A nanobody against human trafficking protein particle complex subunit 6B

The target sequence, from trafficking protein particle complex subunit 6B: MADEALFLLLHNEMVSGVYKSAEQGEVENGRCITKLENMGFRVGQGLIERFTKDTARFKDELDIMKFICKDFWTTVFKKQIDNLRTNHQGIYVLQDNKFRLLTQMSAGKQYLEHASKYLAFTCGLIRGGLSNLGIKSIVTAEVSSMPACKFQVMIQKL

The starting nanobody: QGQLVESGGGLVQPGGSLRLSCADAGDIFSLNSMAWYRQAPGKERELVARIDLFGRTNYADFVKGRFTISRDNAKSTLYLQMNSLKPEDTAMYYCARTRILDVDGIINDYWGQGTRVTVSA

This is the structural model for those sequences.
């Protein structure tokens, strides 16, 4: 069992480090978002690489997305995605009803300023994992009710 | 259910500019994806622009670089800067919170009352 507490602490330190090195303005917030997404991308690539050494070849795109929702998500967040939906035309929606990074944040106004950064990192994780499997994607997030969130993955065909 | 309030509409001449605002009384504005829609008399409501929680934007084809969507999380306010206005832009403009309900589309859960924009000589 990986030390999920250590991973979350490392993630929080990365967010603090990016935040500390940048101004609090809206322009600097945009740069922090980009840096966090890029960091997530690299982590996602590494994690997928470790999994695919011992995993049977994926049958198709849906099989890959199910793996992201189950094994990948469990390793990072200690739970599976609660619901996976697809139009079978390259759009997937991953629903997490109690997203761990949102549940571990303190209450207060600074909470909302950091939530988007944790979501950016997570979007990066998904995009990076898919990229290492040869799949280009656009990933975004939505929070309709804390701590529930959705991740939309749009597969870019080449 | 958070309340969305649009303002900034009015009468303007062709080629003119307006800046629409949408105040969101909700607590989680910075985590919402937001959009502007418009509806001209006798026509269906159509997307004008969308901005996600990360600040990434998407525009309808008819905008052609004339409008800019933006947000100010500190003021919980969504904006639409409208330049080079044409008579065809005459419509009621609405802001909305968007959410991902299903893979076939984005559904807007909350709508404002709208603000009227009239472009005429």
């Amino acid at each position: 069992m990986a030390d999920e507490a250590l991973f979350l602490l490392l993630h929080n330190e990365m967010v603090s480090g990016v935040y500390k090195s940048a101004e609090q303005g809206e322009v600097e917030n945009g740069r922090c978002i980009t840096k966090l997404e890029n960091m997530g991308f690299r982590v996602g690539q590494g994690l997928i690489e470790r999994f695919t050494k011992d995993t049977a070849r994926f049958k198709d795109e849906l099989d890959i997305m199910k793996f992201i929702c189950k094994d990948f998500w469990t390793t990072v967040f200690k739970k599976q995605i609660d619901n996976l939906r697809t139009n079978h035309q390259g759009i997937y929606v991953l629903q997490d009803n109690k997203f761990r990074l949102l549940t571990q944040m303190s209450a207060g106004k600074q909470y909302l300023e950091h939530a988007s950064k944790y979501l950016a990192f997570t979007c990066g994780l998904i995009r990076g994992g898919l990229s290492n499997l040869g799949i280009k994607s656009i990933v975004t997030a939505e929070v309709s009710s804390m701590p529930a969130c959705k991740f939309q993955v749009m597969i870019q065909k080449l | 259910q958070g309340q969305l309030v649009e303002s900034g509409g009015g009468l303007v001449q062709p080629g003119g500019s307006l800046r629409l605002s949408c105040a969101d009384a909700g607590d989680i504005f910075s985590l919402n994806s937001m959009a502007w829609y418009r509806q001209a008399p006798g026509k269906e409501r159509e997307l004008v622009a969308r901005i996600d929680l990360f600040g990434r934007t998407n525009y309808a084809d008819f905008v052609k670089g004339r409008f800019t969507i933006s947000r100010d999380n500190a003021k919980s306010t969504l904006y639409l800067q409208m330049n080079s206005l044409k008579p065809e832009d005459t419509a009621m403009y609405y802001c909305a919170r968007t959410r991902i309900l299903d893979v076939d589309g984005i559904i807007n859960d909350y709508w404002g009352q709208g603000t009227r924009v009239t472009v005429s000589a």

The site spanned helices and strands of the target. In the starting model, the nanobody's CDR1 and CDR2 lay against the helix running from Leu112 to Cys123. CDR2 and CDR3 made hydrogen bonds along the strand from Val139 to Glu142, and CDR3 continued to a patch around Arg85 and Val93. Residues are numbered sequentially along each chain, without an antibody numbering scheme.

Nothing was measured experimentally; both the structures and the binding effects were computational predictions. Each trial was built on, and compared with, the best design so far, called the baseline.

The first trial introduced V103E in CDR3, and the prediction was looser binding. The binder's Val103 had rested against target Arg85, Thr86, Asn87, Ile91 and Val93, whereas the glutamate variant could not be placed reliably. Despite the nearby arginine, this partly hydrophobic patch probably suited a compact nonpolar side chain better than a carboxylate, which is costly to strip of water.

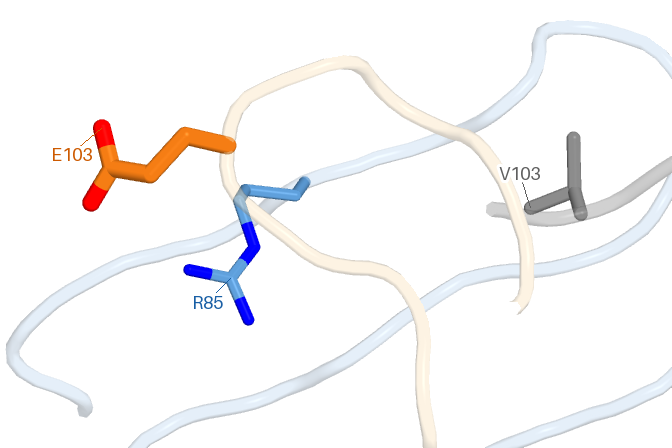
V103E near target Arg85, with the old binder laid onto the new pose; in close-ups the old side chain is gray, the new one orange and target residues blue. These views use one predicted model apiece and draw its polar contacts as dashes; some don't hold up in repeat predictions, and the text doesn't count them.

For R99L with N108V, both in CDR3, the computed result was poorer binding. Leu99 packed against target Glu142, which the arginine had only grazed, and position 108 had no stable contact in either form. Binder Leu31 and Asn32 also gained hydrogen bonds to the backbone of target Val143, so the contacts did not explain the decline. The pair was dropped.

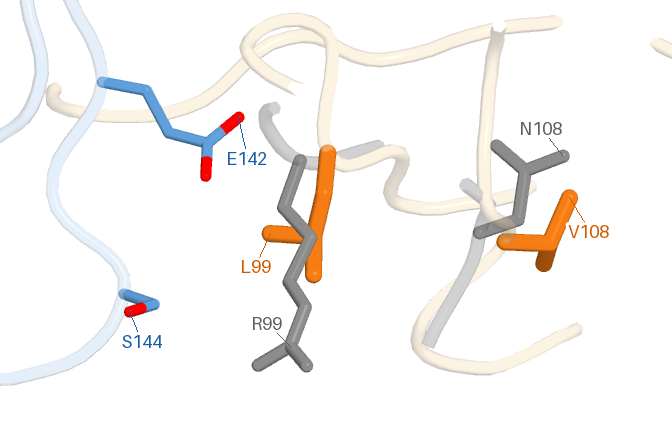
R99L and N108V, with target Glu142 and Ser144.

With D52S in CDR2 and I100K in CDR3, predicted binding weakened sharply. Asp52 had hydrogen-bonded to target Thr140. Ile100 had packed against target Val93, Glu142 and Gln152, with backbone hydrogen bonds to Glu142 and Lys150. No dependable pose remained. Serine may have been too short, or the lysine's charge unwelcome in a packed position, but the trial could not separate the two.

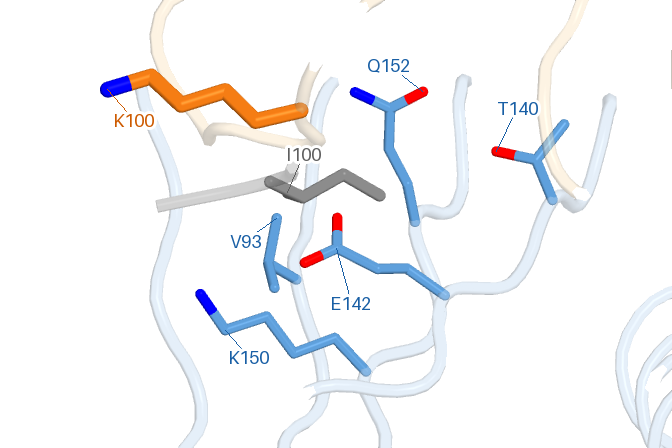
I100K among target Val93, Thr140, Glu142, Lys150 and Gln152.

After L53W in CDR2, modelled binding deteriorated greatly against the baseline. Leu53 had lightly touched target Ser116, Leu119, Thr140 and Ala141, where helix meets strand, and with tryptophan the nanobody's placement became uncertain. The likely reading is that this recess had no room for an indole, even though leucine fitted it loosely. The starting design remained the baseline.

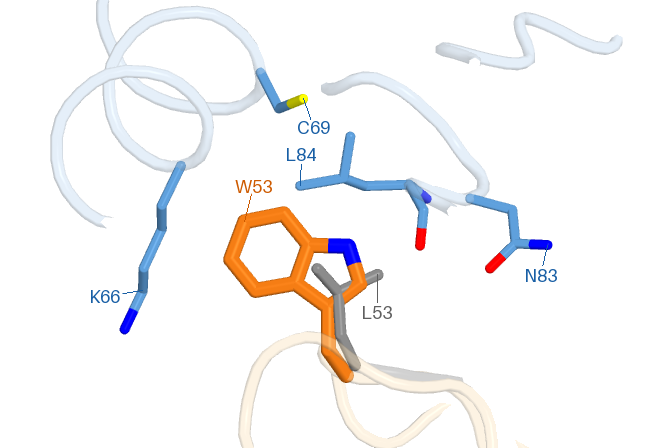
L53W, with the old binder laid onto the new pose, beside target Lys66, Cys69, Asn83 and Leu84.

N32R in CDR1 was predicted to be slightly favorable, and it was kept. Asn32 had only brushed target Val143, while Arg32 hydrogen-bonded to the backbone of Ser144 in the same loop. Binder Ser30 also came to rest against target Glu113. Arginine's longer reach plausibly brought a donor within range of a backbone carbonyl.

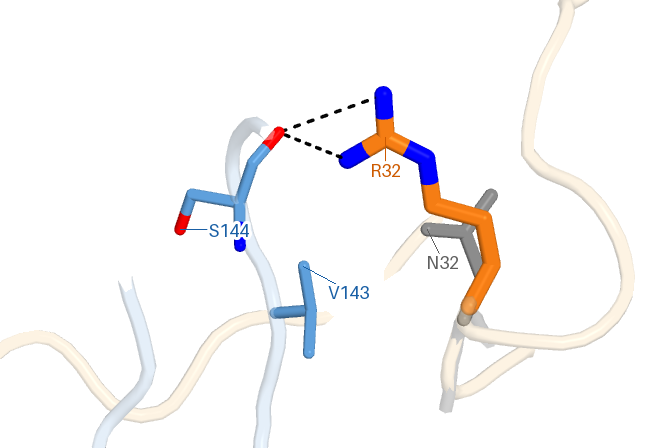
N32R beside target Val143 and Ser144.

Swapped into the baseline together, I28L, F54L and I106Y boosted predicted binding, and all three were carried forward. In CDR1, residue 28 moved from target Leu112 to Ser144. In CDR2, Leu54 kept the phenylalanine's contacts with target Ile33, Ala120 and Cys123 but gave up Ser116, Leu119, Thr140 and Ala141. In CDR3, Tyr106 just reached target Thr140 and Gln152, where isoleucine had made no lasting contact.

Elsewhere, binder Leu53 settled against target Leu119 and Leu31 gained a main-chain hydrogen bond with target Val143, although Arg32 lost its bond to Ser144. A smaller residue at 54 may have let its neighbours seat better, but no single replacement could be credited.

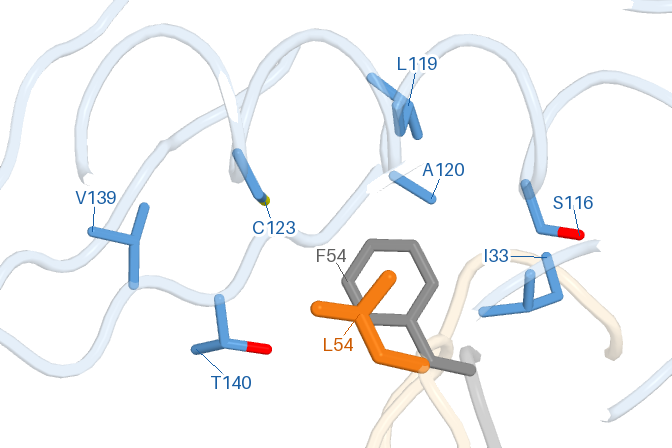
F54L with target Ile33, Ser116, Leu119, Ala120, Cys123, Val139 and Thr140.

When R99G was introduced in CDR3, the model pointed to looser binding, though with some doubt, and the baseline stood. Arg99 had made a backbone hydrogen bond to target Glu142 while lying near the positive charge of target Lys150. Glycine removed that repulsion but only skimmed Glu142. Binder Asp27 gained a salt bridge to target Lys109, and Ile100 came away from target Val93. Glycine's flexibility may have loosened this part of the loop.

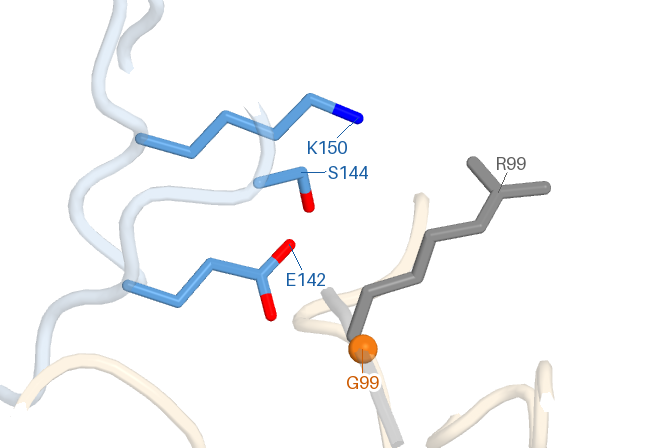
R99G near target Glu142, Ser144 and Lys150.

The computed verdict on R32N, R99G and I100L together was much poorer binding. In the baseline, Arg32 formed a salt bridge with target Glu142, both Arg99 and Ile100 made backbone hydrogen bonds to it, and Ile100 packed into the surrounding strands. The variant had no trustworthy pose. Changing three partners of one glutamate at once may have been too much, and the leucine's own share was unknown.

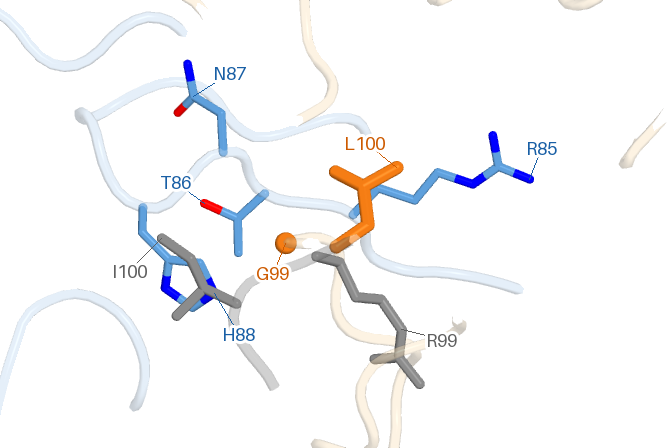
I100L and R99G, with the old binder laid onto the new pose, near target Arg85, Thr86, Asn87 and His88.

With T98V and N108V in CDR3, predicted binding improved, and both joined the baseline. Residue 98 grazed target Glu142 before and after, and residue 108 still had no steady partner. Binder Arg32 regained its bond to the target's Ser144 backbone, while Leu28 left Ser144 and Asp102 lost a salt bridge to target Arg85. These contacts hardly explained the gain. Valine favors extended backbones and might have steadied the base of the loop, but N108V had also been part of an earlier losing pair, so any benefit from it was uncertain.

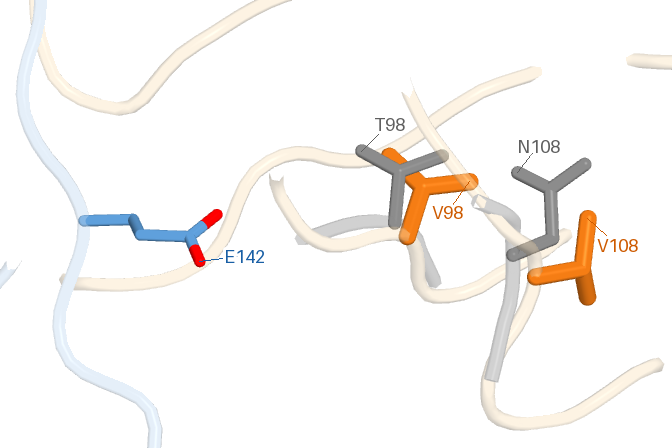
T98V and N108V, with target Glu142.

After L28F in CDR1 and I100R in CDR3, modelled binding fell far below the baseline. Leu28 had been lying against target Met146, and Ile100 against target Val93, Glu142 and Gln152. The new complex could not be modelled with confidence. As with lysine, a positive charge at 100 brought no evident reward from nearby Glu142, although the larger ring at 28 could also have done harm.

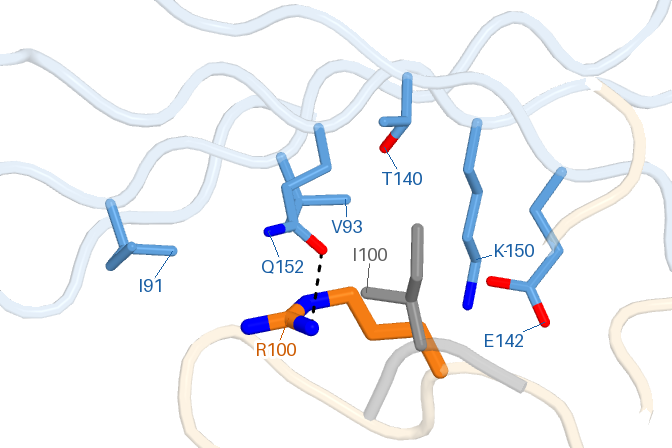
I100R among target Ile91, Val93, Thr140, Glu142, Lys150 and Gln152.

R99L alone had essentially no predicted effect and was not adopted. Leucine removed the charge near target Lys150 and lightly touched Glu142 and Ser144. Binder Asp102 recovered its salt bridge to target Arg85, but Arg32 lost its hold on target Ser144, so gains and losses may have cancelled. Set beside the glycine result, this suggested that position 99 benefited more from having a side chain than from carrying a charge.

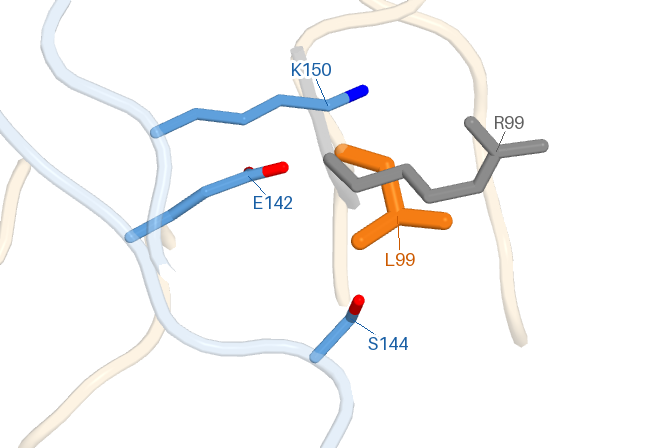
R99L near target Glu142, Ser144 and Lys150.

Placed in the baseline's CDR3, I100H and D102Y severely impaired predicted binding. His100 still packed against target Glu142 and Gln152 and hydrogen-bonded to the latter, but it lacked the isoleucine's Val93 contact and backbone bonds to Glu142 and Lys150. Tyr102 lay against target Arg85 and bonded to the Thr86 backbone, where aspartate had made only glancing contacts. Binder Leu31 and Arg32 lost their bonds to the target backbone at Val143 and Ser144. New salt bridges appeared elsewhere, but apparently could not make up for the lost backbone bonding.

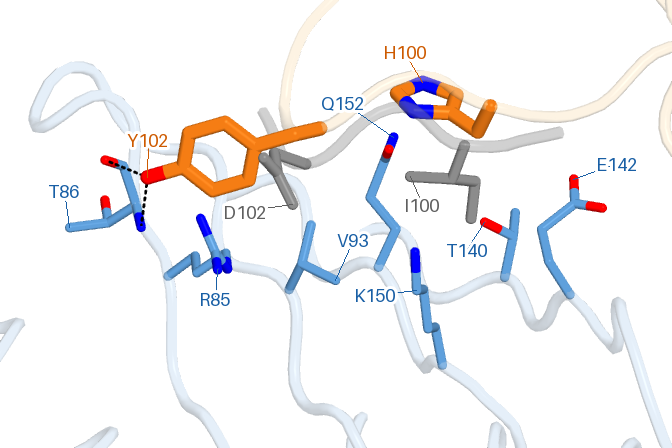
I100H and D102Y with target Arg85, Thr86, Val93, Glu142, Lys150 and Gln152.

Introducing D52T with I100H gave far looser binding in the prediction. Asp52 had both packed against and hydrogen-bonded to target Thr140, while Ile100 held on at nearby Glu142, and no convincing pose survived their replacement. Disturbing two attachments to the same strand was a plausible cause, though their contributions were again inseparable.

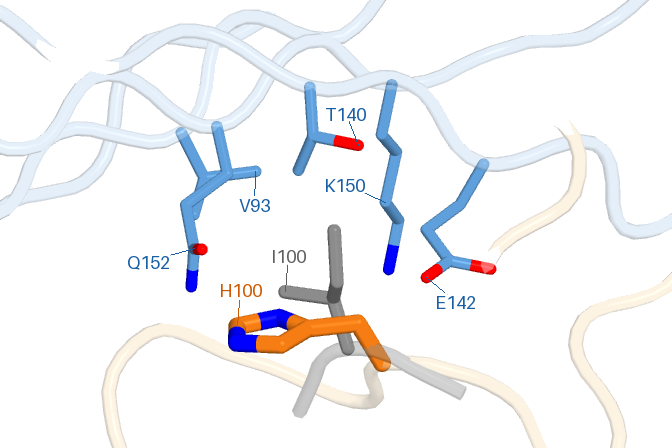
I100H among target Val93, Thr140, Glu142, Lys150 and Gln152.

For S30A in CDR1 with R99L in CDR3, the computed result was slightly improved binding, and this became the baseline. Ser30 had brushed target Leu112 and Ser116, and alanine brushed only Ser116. Leu99 again removed the charge beside target Lys150. Binder Leu28 returned to target Ser144, while Arg32 lost its bond there and Ile100 lost its packing with target Val93. Since R99L alone had been neutral on the same baseline, alanine probably tipped the balance, alone or jointly, though the contacts did not show how.

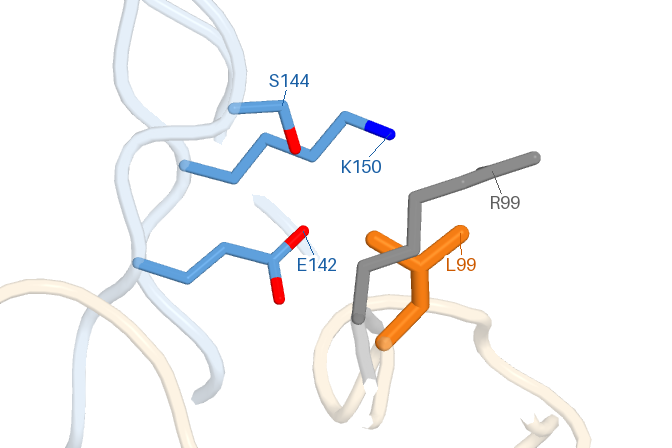
R99L beside target Glu142, Ser144 and Lys150.

With L53W, L101W and V103E, predicted binding weakened greatly. Leu53 was by now seated against target Ser116, Leu119 and Ala141, Val103 covered the patch around target Arg85 and Val93, and Leu101 in CDR3 had no consistent contact. The variant found no reliable placement. L53W and V103E had each been unfavorable alone, so the trial said little about tryptophan at 101.

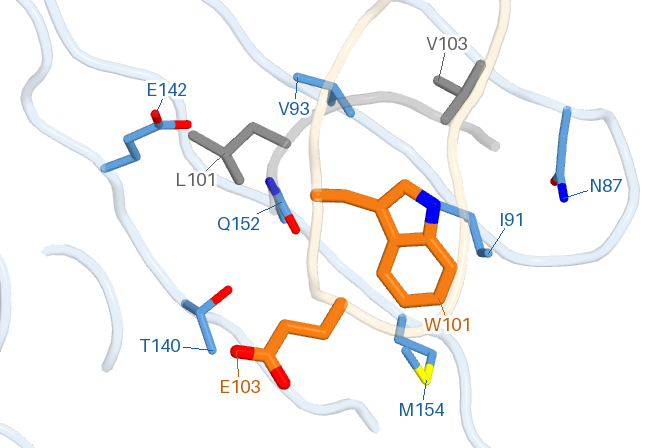
L101W and V103E with target Asn87, Ile91, Val93, Thr140, Glu142, Gln152 and Met154.

After L31I in CDR1 and L101I in CDR3, modelled binding deteriorated steeply from the baseline. Ile31 kept the leucine's packing with target Ala115, Ser116 and Val143, preserved the main-chain bond to Val143 and added Leu119. Ile101 newly grazed target Lys150. Binder Leu28 and Asp52 lost packing against target Ser144 and Thr140, respectively, which seemed too little to explain so large a drop. Branching next to the backbone may have strained either loop.

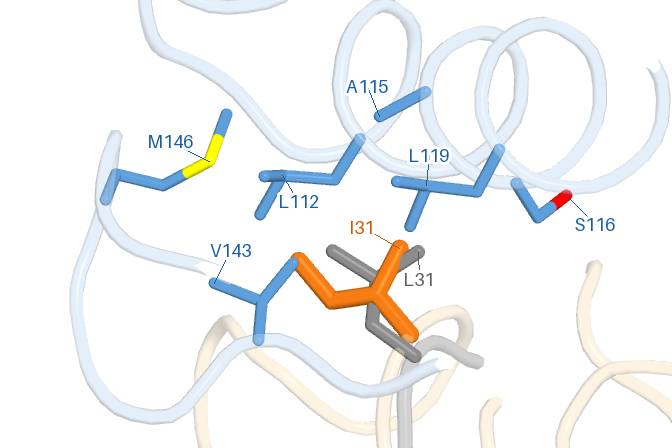
L31I among target Leu112, Ala115, Ser116, Leu119, Val143 and Met146.

R56E in CDR2 with I100H in CDR3 was predicted to be strongly unfavorable. Arg56 had sat near the like charge of target Arg127, but it also packed against Ile138 and hydrogen-bonded to the Val139 backbone. The variant adopted a different pose, with Glu56 paired to target Arg85 and His100 only skimming target Glu142, Val143 and Lys150. Glutamate cannot replace arginine as a hydrogen-bond donor, which may have mattered, although every design containing His100 had fared badly.

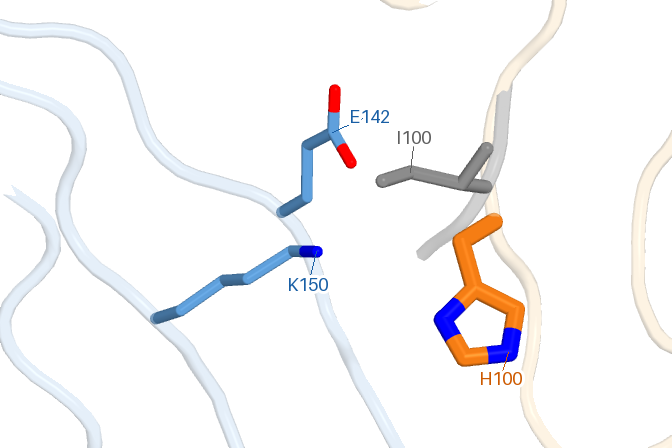
I100H, with the old binder laid onto the new pose, near target Glu142 and Lys150.

The best design overall carried I28L, S30A, N32R, F54L, T98V, R99L, I106Y and N108V. It was predicted to bind far better than the start, with moderate confidence in the modelled interface.

Its sequence: QGQLVESGGGLVQPGGSLRLSCADAGDLFALRSMAWYRQAPGKERELVARIDLLGRTNYADFVKGRFTISRDNAKSTLYLQMNSLKPEDTAMYYCARVLILDVDGYIVDYWGQGTRVTVSA

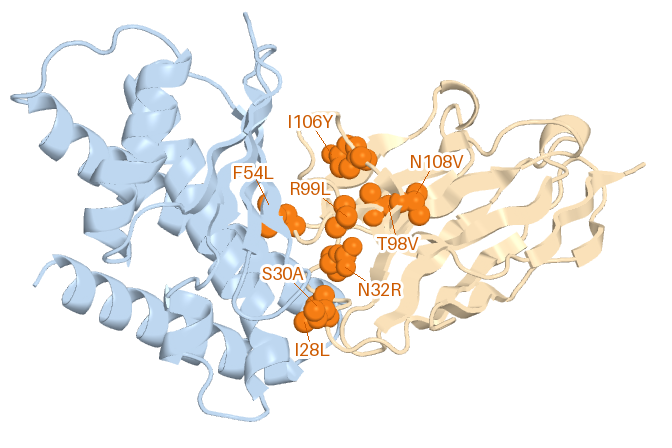
The whole final complex, with the target pale blue, the binder pale orange and side chains that differ from the start as orange spheres.

Against this target, the predictions favored medium-sized aliphatic side chains along the helix: binder Leu31 on target Ala115 and Ser116, Leu53 on Leu119 and neighbouring Ala141, and Leu54 on Ala120 and Cys123. Along the target's strand and the following loop, they favored a row of hydrogen bonds, from binder Arg56 to Val139, Asp52 to Thr140, and the backbones of Ile100 and Leu31 to Glu142 and Val143. In CDR3 they favored keeping isoleucine at 100 and a small hydrophobic residue at 103, and in CDR1 arginine at 32 gave a slight advantage.

The clearest things to avoid were tryptophan at binder position 53 and glutamate at 103, and probably glycine at 99. Every design that replaced Leu31, Asp52, Arg56 or Ile100 was predicted to bind far worse, though always with other replacements present. New salt bridges did not rescue designs that lost their backbone hydrogen bonds, so the predictions favored preserving that row and making modest changes around it.